# Designing a minibinder for a DUF4304 domain-containing protein

How does a small helical protein grip a surface that water already suits well? This site on a DUF4304 domain-containing protein from Betaproteobacteria spreads across strands, loops and helices, mixing charged and polar groups with a few hydrophobic side chains. A binder has to compensate for the water it displaces by offering those groups suitable partners.

Every structure and binding change here is computed by a model that evaluates predicted interfaces; none is measured.

Target sequence: MNAKEKLLQKLSSLDSSGGIHRIHTALADAGFKYKGPANSQTLLYYFRSGGQEIGIAAIRGSPAVLSFPASFWRGRSSLGAALSKASCFYIEPEDCVSSSQYSAGQLRITTSSIEILLSIINEIIVPEAQEAGAQAWAN

Starting binder, 93 residues: SAEAIRELAQFLRDAEEHGADAAEVRILLREGTREMSAGELFDFVAAFGIPHDEDEEDEEYDAKAARILEALKVVKEEYEDDLEELLREVRRQ

The two are predicted to dock like this:
Amino acid sequence: MNAKEKLLQKLSSLDSSGGIHRIHTALADAGFKYKGPANSQTLLYYFRSGGQEIGIAAIRGSPAVLSFPASFWRGRSSLGAALSKASCFYIEPEDCVSSSQYSAGQLRITTSSIEILLSIINEIIVPEAQEAGAQAWAN
Amino acid sequence: SAEAIRELAQFLRDAEEHGADAAEVRILLREGTREMSAGELFDFVAAFGIPHDEDEEDEEYDAKAARILEALKVVKEEYEDDLEELLREVRRQ
Repeated sequence: MNAKEKLLQKLSSLDSSGGIHRIHTALADAGFKYKGPANSQTLLYYFRSGGQEIGIAAIRGSPAVLSFPASFWRGRSSLGAALSKASCFYIEPEDCVSSSQYSAGQLRITTSSIEILLSIINEIIVPEAQEAGAQAWAN
Repeated sequence: SAEAIRELAQFLRDAEEHGADAAEVRILLREGTREMSAGELFDFVAAFGIPHDEDEEDEEYDAKAARILEALKVVKEEYEDDLEELLREVRRQ
């Protein structure tokens, strides 16, 4: 088992909601690659376009969150609208780790948030990634 | 150590060229020490800054990532709160 698989197993084991596993499955089924060294707490999901990795989502543990890398999402209004609808799952400032300043947003992964998060993946992340680069789906 | 600095400089050059969040890694290294724990900084760099080259097997990536993270750990211990000095040394490489 390689490092990213060990990390996914670790994060999933700490997540009593089962949401990390479901979000991973949705992103992987959509064709995104993922990476994360075993001694970290973050899985980055990405596609390749023009020789670049383009990170579109990340899963962090403790607490379980789905975050949206600012480098891709800055200036994409579709995510802003979705985050506004999901504001009840927003992480309070005290609960935001400092890495949140490098994301366009972080939403807690819980039993009550998971359906919203899956809809963001299927209705926002996948279409935006397809528009940004067809190469992600050919790899 | 000079070896760790060279490793970090090579990592930043690779990340700027191929990484998902290279610019954010550099900003983080400049500004993040006040607001992040060492573990948070380490996790952010590990997740966003280490490129997985297209023809690179997962085992090769894992070995590269472990090497970079060890170098970053060594450098962080040597430069504690003097991030500007670290960045000057990195740029010199």

The starting design has no reliably predicted position on the target. It is the first running best, and each trial mutates the running best of that moment.

## Trial 1

Should E17Y, A20H and D53H together be considered a predicted gain of binding?

Result: No, the variant is predicted to lose binding.

The mutations put an aromatic ring in binder helix 1 and histidines at two loop positions, removing two negative charges. Neither design can be placed reliably on the target, so contacts cannot explain the loss. The starting design stays.

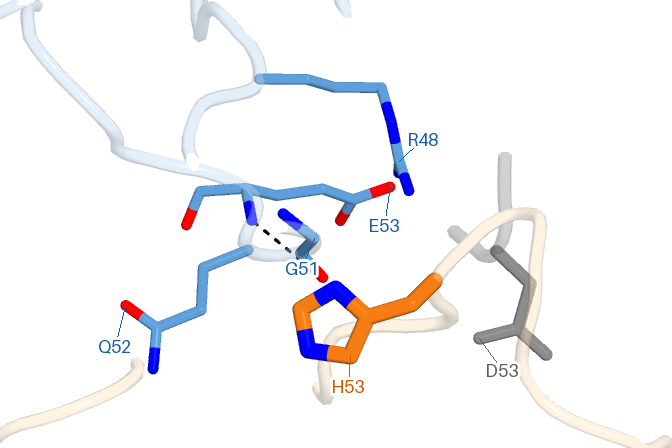
Binder mutation D53H near target R48, Q52 and E53, with the old side chain in gray, the new one in orange and target residues in blue. Throughout, dashed lines are the polar contacts of just the one model drawn; some don't hold up in repeat predictions, and the text doesn't count them.

## Trial 2

What is the expected affinity change for L28M, D43H and A47L?

Result: A decrease.

Binder helix 2 receives a flexible methionine, while helix 3 trades an acid for histidine and an alanine for the bulkier leucine. The binder's position remains uncertain, leaving no structural explanation, and the mutations are dropped.

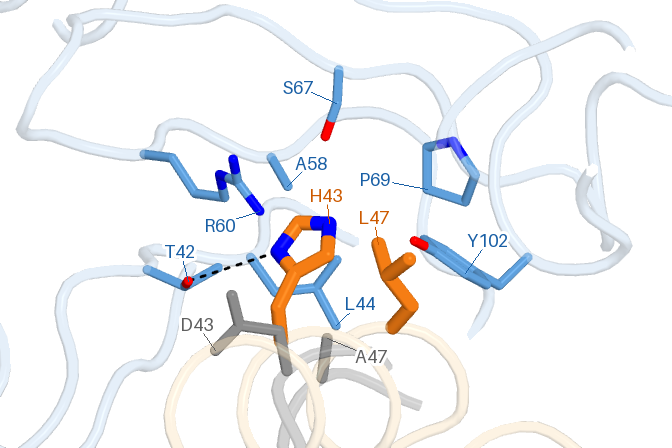
D43H and A47L near target T42, L44 and R60, with the old binder laid onto the new pose.

## Trial 3

Do A20R, E35Q and D58L make this a better or a worse binder in the model?

Result: A worse binder.

Adding a loop arginine and removing acids from helices 2 and 4 makes the binder less negative. There is still no dependable interface to interpret, and the starting design remains the running best.

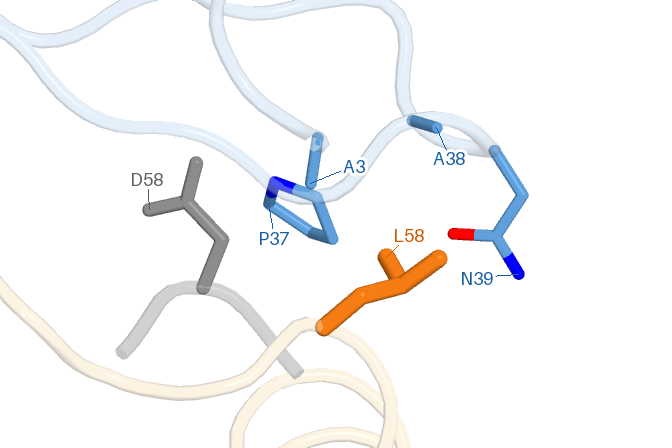
D58L near target A3, P37 and N39, with the old binder laid onto the new pose.

## Trial 4

Is the variant with D21Q, H52N and D58N predicted to bind the target worse?

Result: Yes, worse.

Neutral amides replace two binder loop residues and an aspartate in helix 4. Amides can both donate and accept hydrogen bonds, but without a settled pose no partners can be assigned. The mutations are discarded.

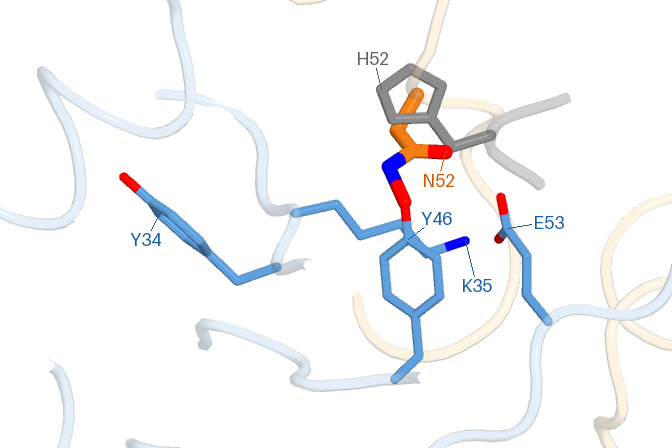
H52N near target Y34, K35, Y46 and E53.

## Trial 5

Should E35R with F44E be considered a predicted gain-of-binding variant?

Result: Yes, the predicted gain is large.

The binder now takes a defined position. Its new E44, in helix 3, forms a salt bridge with target R60, rests against target S98 and hydrogen-bonds to the backbone of target S99. Phenylalanine's side chain can make neither polar bond. Binder R35, in helix 2, finds no consistent partner.

Charge pairing with target R60 is a plausible cause, although neither mutation is tested alone. Both carry forward.

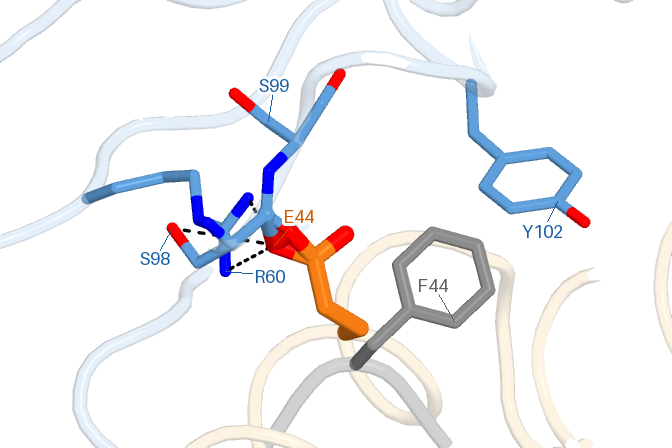
F44E near target R60, S98, S99 and Y102.

## Trial 6

What affinity change is expected from D43E and I50F?

Result: A decrease.

In helix 3, binder D43 lies against target S40 and Q41 and hydrogen-bonds to the latter's backbone. Glutamate keeps these contacts and adds bonds to target T42 and R60. At binder loop position 50, a backbone bond to target K35 gives way to packing against target P37.

Binder F42 and A46 both lose touch with that proline, so the new ring may displace existing packing. Extra hydrogen bonds evidently guarantee nothing, and neither mutation is kept.

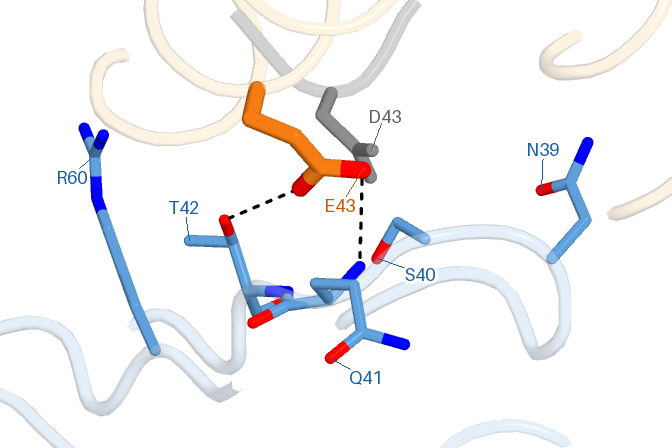
D43E near target S40, Q41, T42 and R60.

## Trial 7

Do E54D and Y61H give a better or a worse predicted binder?

Result: A far worse binder.

Beforehand, binder loop residue E54 forms a salt bridge with target R48, and binder Y61 in helix 4 covers target G36 and P37. Afterward, the binder cannot be placed reliably. The shorter acid may lack reach, or the smaller ring may cover too little surface; the trial cannot separate these possibilities. The running best stands.

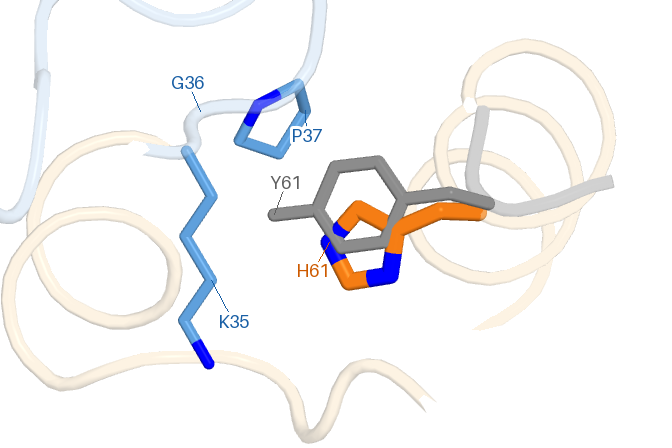
Y61H near target K35, G36 and P37, with the variant laid onto the earlier design's pose.

## Trial 8

Is the variant with D53P, L69Y and V74A expected to bind worse?

Result: No, better.

Binder D53, in a loop, only grazes target E53, and binder L69, in helix 4, only grazes target N39. None of the new residues, including A74 in helix 4, contacts the target consistently.

Instead, the pose shifts. Binder G19 and D21 gain hydrogen bonds to the backbones of target E53 and G55, respectively, while binder E24 leaves its salt bridge with target R74 and settles against target P69. Proline may help by stiffening the loop or removing an acid near another acid, but its share is unknown. All three mutations carry forward.

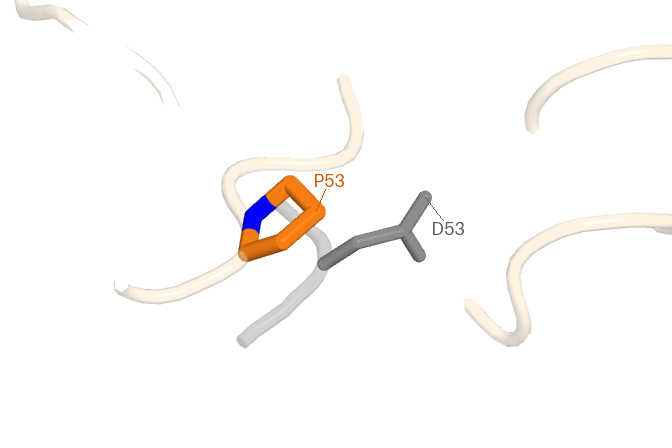
D53P, with no target residue near enough to draw.

## Trial 9

Does H52F count as a gain-of-binding mutation in the model?

Result: No, it brings a large predicted loss.

Binder H52, in a loop, brushes target K35, R48 and E53. With phenylalanine there, the backbone bonds to target K35 and the pose moves, undoing the contacts that binder G19, D21 and E24 gain in trial 8. A nonpolar ring probably suits this charged neighborhood less well than histidine, which stays.

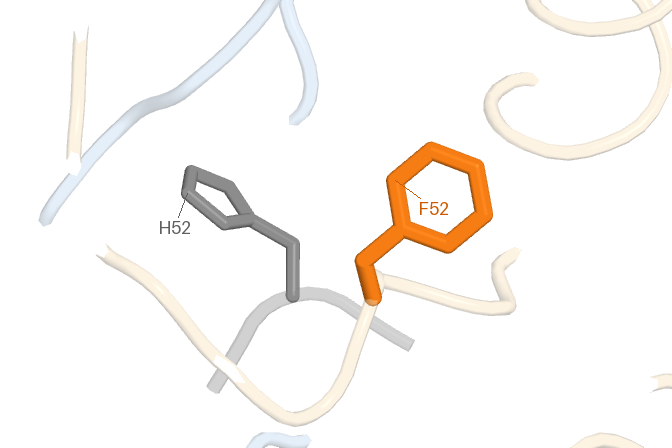
H52F, with the old binder laid onto the new pose and no target residue near enough to draw.

## Trial 10

What is the expected affinity change for E44W, A46F and Y61Q?

Result: A large decrease.

In binder helix 3, W44 lies against target R60 and Y102, but gives up glutamate's salt bridge to R60 and hydrogen bond to target T42. Binder F46 touches target P37, as alanine does. In helix 4, binder Y61 covers target A3, G36 and P37 and bonds to the G36 backbone, whereas glutamine scarcely reaches A3.

Both the lost charge pair and the lost aromatic cover could contribute. None of the mutations is kept.

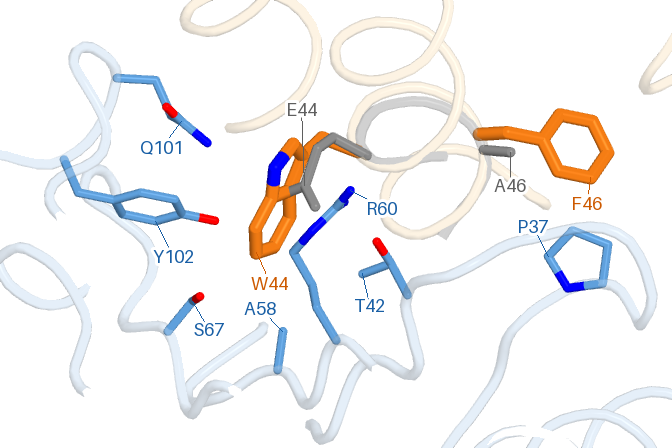
E44W and A46F near target P37, T42, R60 and Y102.

## Trial 11

Are D43N, E44W and A46L predicted to make a better or a worse binder?

Result: A much worse binder.

All three sit in binder helix 3. N43 loses aspartate's hold on target S40 and Q41, W44 again sacrifices the salt bridge to target R60, and L46 loses alanine's contact with target P37.

Two large predicted losses now share E44W, which suggests that the acid matters, although other mutations accompany it both times. The running best is unchanged.

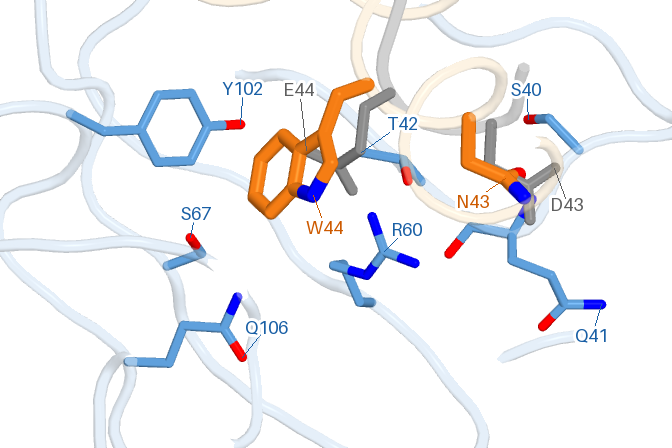
E44W and D43N near target S40, Q41, T42, R60 and S67.

## Trial 12

Is the K76F variant predicted to bind the target worse?

Result: No, better.

Neither lysine nor phenylalanine at this helix 4 position contacts the target steadily, yet the pose shifts. Binder R35 gains a backbone hydrogen bond to target Q106 and binder E40 meets target R60, while binder E44 loses its bond to target T42. Binder R30 also approaches the like charge of target R74.

The effect appears indirect, perhaps through the binder's own helix packing; the contacts do not establish a cause. K76F carries forward.

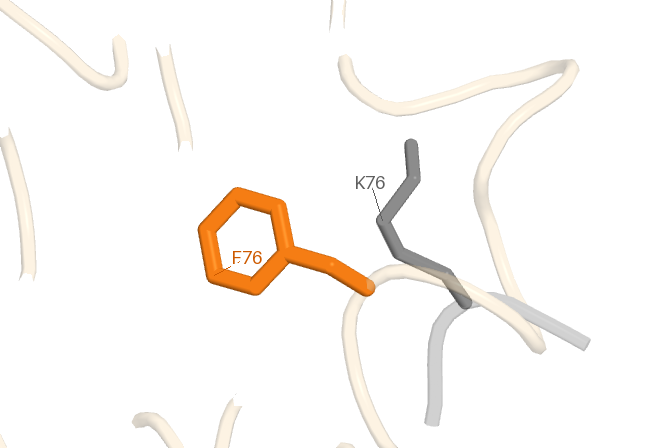
K76F, with no target residue close enough to show.

## Trial 13

Should R35E with P51A be considered a predicted gain of binding?

Result: No, predicted binding is about the same.

In helix 2, binder R35 hydrogen-bonds to target A104 and Q106, while glutamate bonds to target S100 instead. Binder loop position 51 only skims target K35 and E53 with either residue. Binder Y61 and Y69 gain bonds to the target backbone.

These exchanges may balance out, suggesting that position 35 need not be positive. The running best keeps R35 and P51.

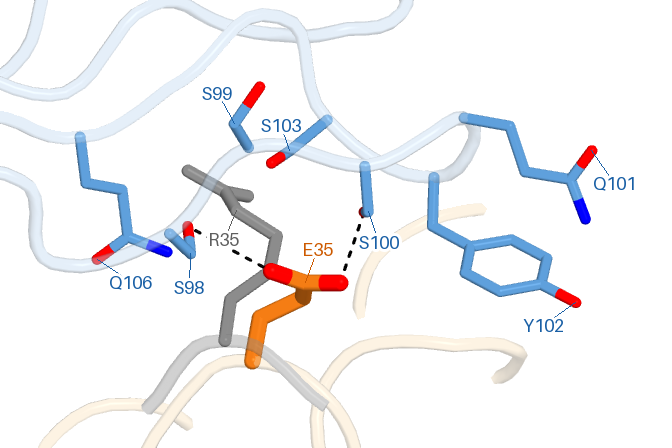
R35E near target S100, Y102 and Q106.

## Trial 14

How is affinity expected to change with R35Y, A65L and Y69D?

Result: It falls sharply.

Binder Y35 loses arginine's hydrogen bonds and hardly reaches target Q106. In helix 4, binder L65 meets target P37, as alanine does. Binder Y69, which now spreads over target P37, N39 and S40, becomes an aspartate that only hydrogen-bonds to N39.

Binder G19 and A20 also lose their backbone bonds to the target. Reduced aromatic packing or crowding by leucine may unsettle the wider interface, but no single cause is isolated. All three mutations are dropped.

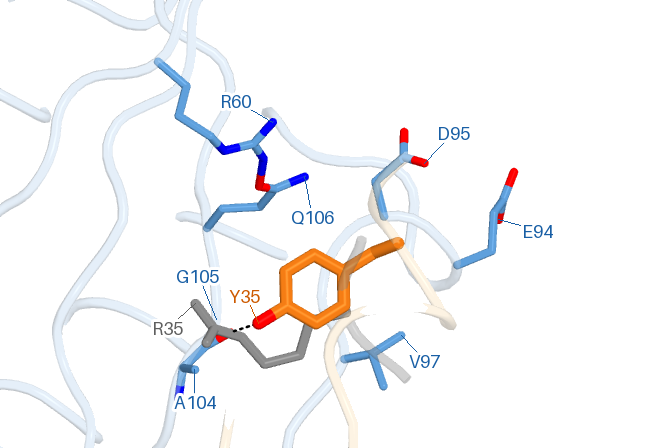
R35Y near target A104, G105 and Q106.

## Trial 15

Do E24W and F48W turn this into a better or a worse binder in the model?

Result: A far worse binder.

In helix 2, binder E24 hydrogen-bonds to the backbone of target A70 and S71 and to the S71 side chain. Tryptophan touches both residues but cannot accept hydrogen bonds as a carboxylate does. In helix 3, binder F48 fits against hydrophobic target L44, A58 and P69; the larger W48 loses A58.

Backbone bonds from binder G19 and A20 disappear too, so the added bulk may prevent a close fit. Neither mutation is kept.

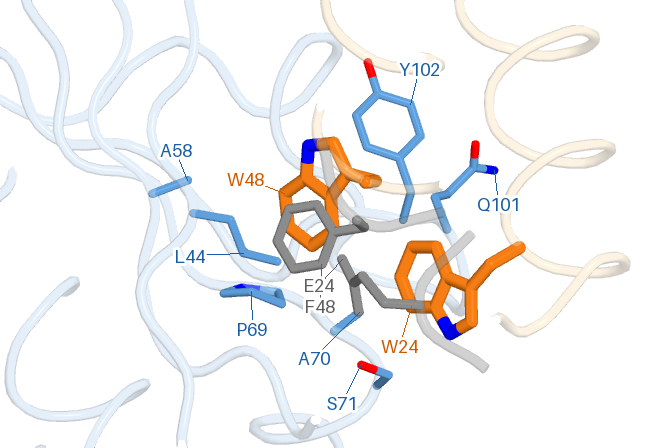
F48W and E24W near target L44, A58, P69, A70 and S71.

## Trial 16

Is the G19L variant expected to bind worse?

Result: Yes, much worse.

Binder G19 sits in a loop and uses its backbone to hydrogen-bond with target Q52 and E53. Leucine leans on Q52 but loses both bonds, and neighboring binder A20 loses its own bond to Q52. Glycine permits backbone angles that are difficult for other residues, and this loop probably needs that freedom or glycine's small size. G19 stays.

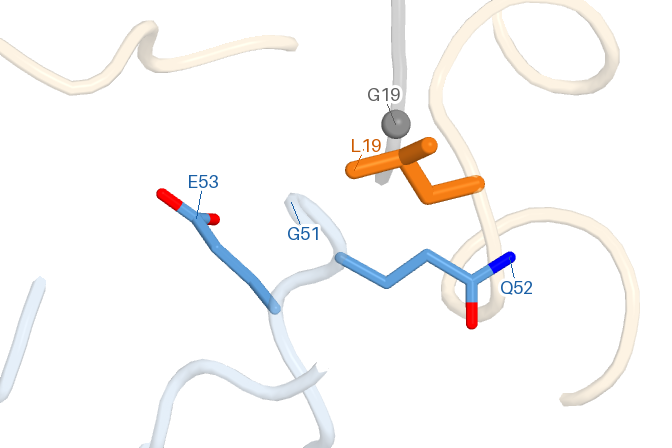
G19L near target G51, Q52 and E53.

## Trial 17

Should D62T be considered a predicted gain-of-binding mutation?

Result: No, the predicted loss is large.

Binder D62, in helix 4, rests against target A3, while threonine makes no lasting contact. Farther away, binder G19 and R35 lose bonds to target Q52 and Q106, respectively. One small local contact hardly explains so large an effect; threonine's branching near the backbone may disturb the helix. D62 is retained.

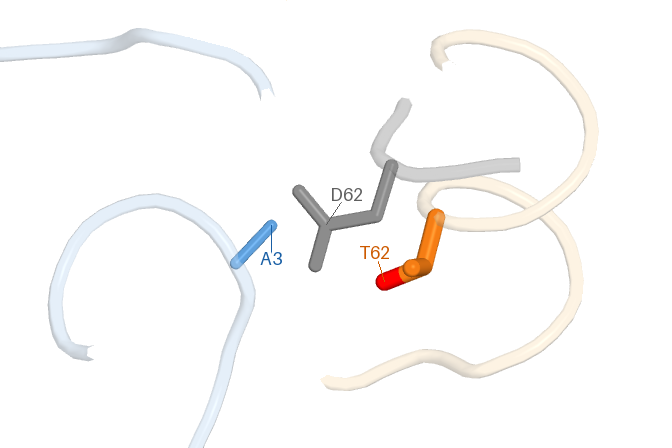
D62T near target A3.

## Trial 18

What is the expected affinity change for P51S with D62F?

Result: A large decrease.

Binder loop residue P51 lightly touches target K35 and E53, and binder D62 meets target A3. With both replaced, the binder has no dependable pose. Serine may loosen the loop, or phenylalanine may fit poorly beside target A3. Together with trial 17, this hints that position 62 is sensitive. The running best stands.

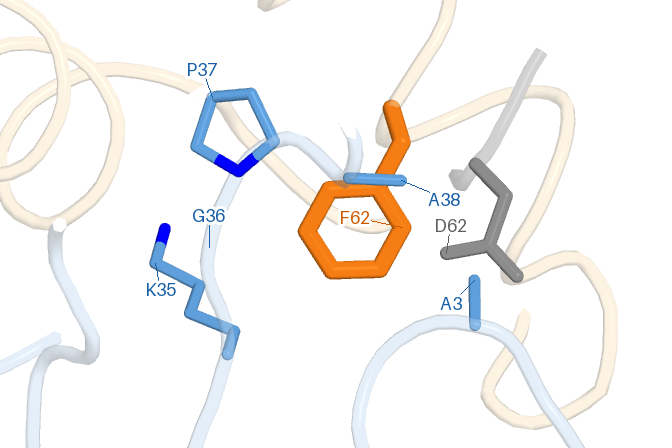
D62F near target A3, K35, G36 and P37, with the variant laid onto the earlier design's pose.

## The overall best design

The best design comes from trial 12 and carries E35R, F44E, D53P, L69Y, V74A and K76F. It is predicted to bind far better than the start, with a confidently modelled interface.

Final sequence: SAEAIRELAQFLRDAEEHGADAAEVRILLREGTRRMSAGELFDEVAAFGIPHPEDEEDEEYDAKAARIYEALKAVFEEYEDDLEELLREVRRQ

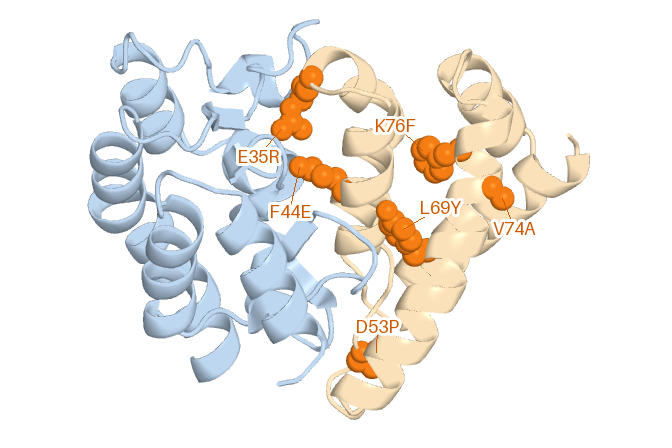
The whole final complex, with the target in pale blue, the binder in pale orange and side chains that differ from the start as orange spheres.

## What this target wants from a binder

The predictions favor acids placed against specific partners. Binder E40 and E44 pair with target R60, and binder E31 pairs with target R74. Binder D43 hydrogen-bonds to target Q41 and T42, and binder E24 to target A70 and S71.

They also favor well-fitted aromatic rings: binder F48 on target L44, A58 and P69, and binder Y61 and Y69 along the target stretch from K35 to S40. In the binder's loops, glycine at 19 and histidine at 52 support backbone hydrogen bonds around target E53. Aspartate is preferred at binder position 62, while position 35 appears to tolerate either charge.

The predictions argue against adding bulk at binder position 19, putting phenylalanine at 52 or replacing D62. Trading interface acids for tryptophan and shrinking the tyrosines also look unfavorable, although those changes are tested only in combinations. Positions without direct contacts deserve attention too, since a mutation such as K76F can shift the pose and improve predicted binding.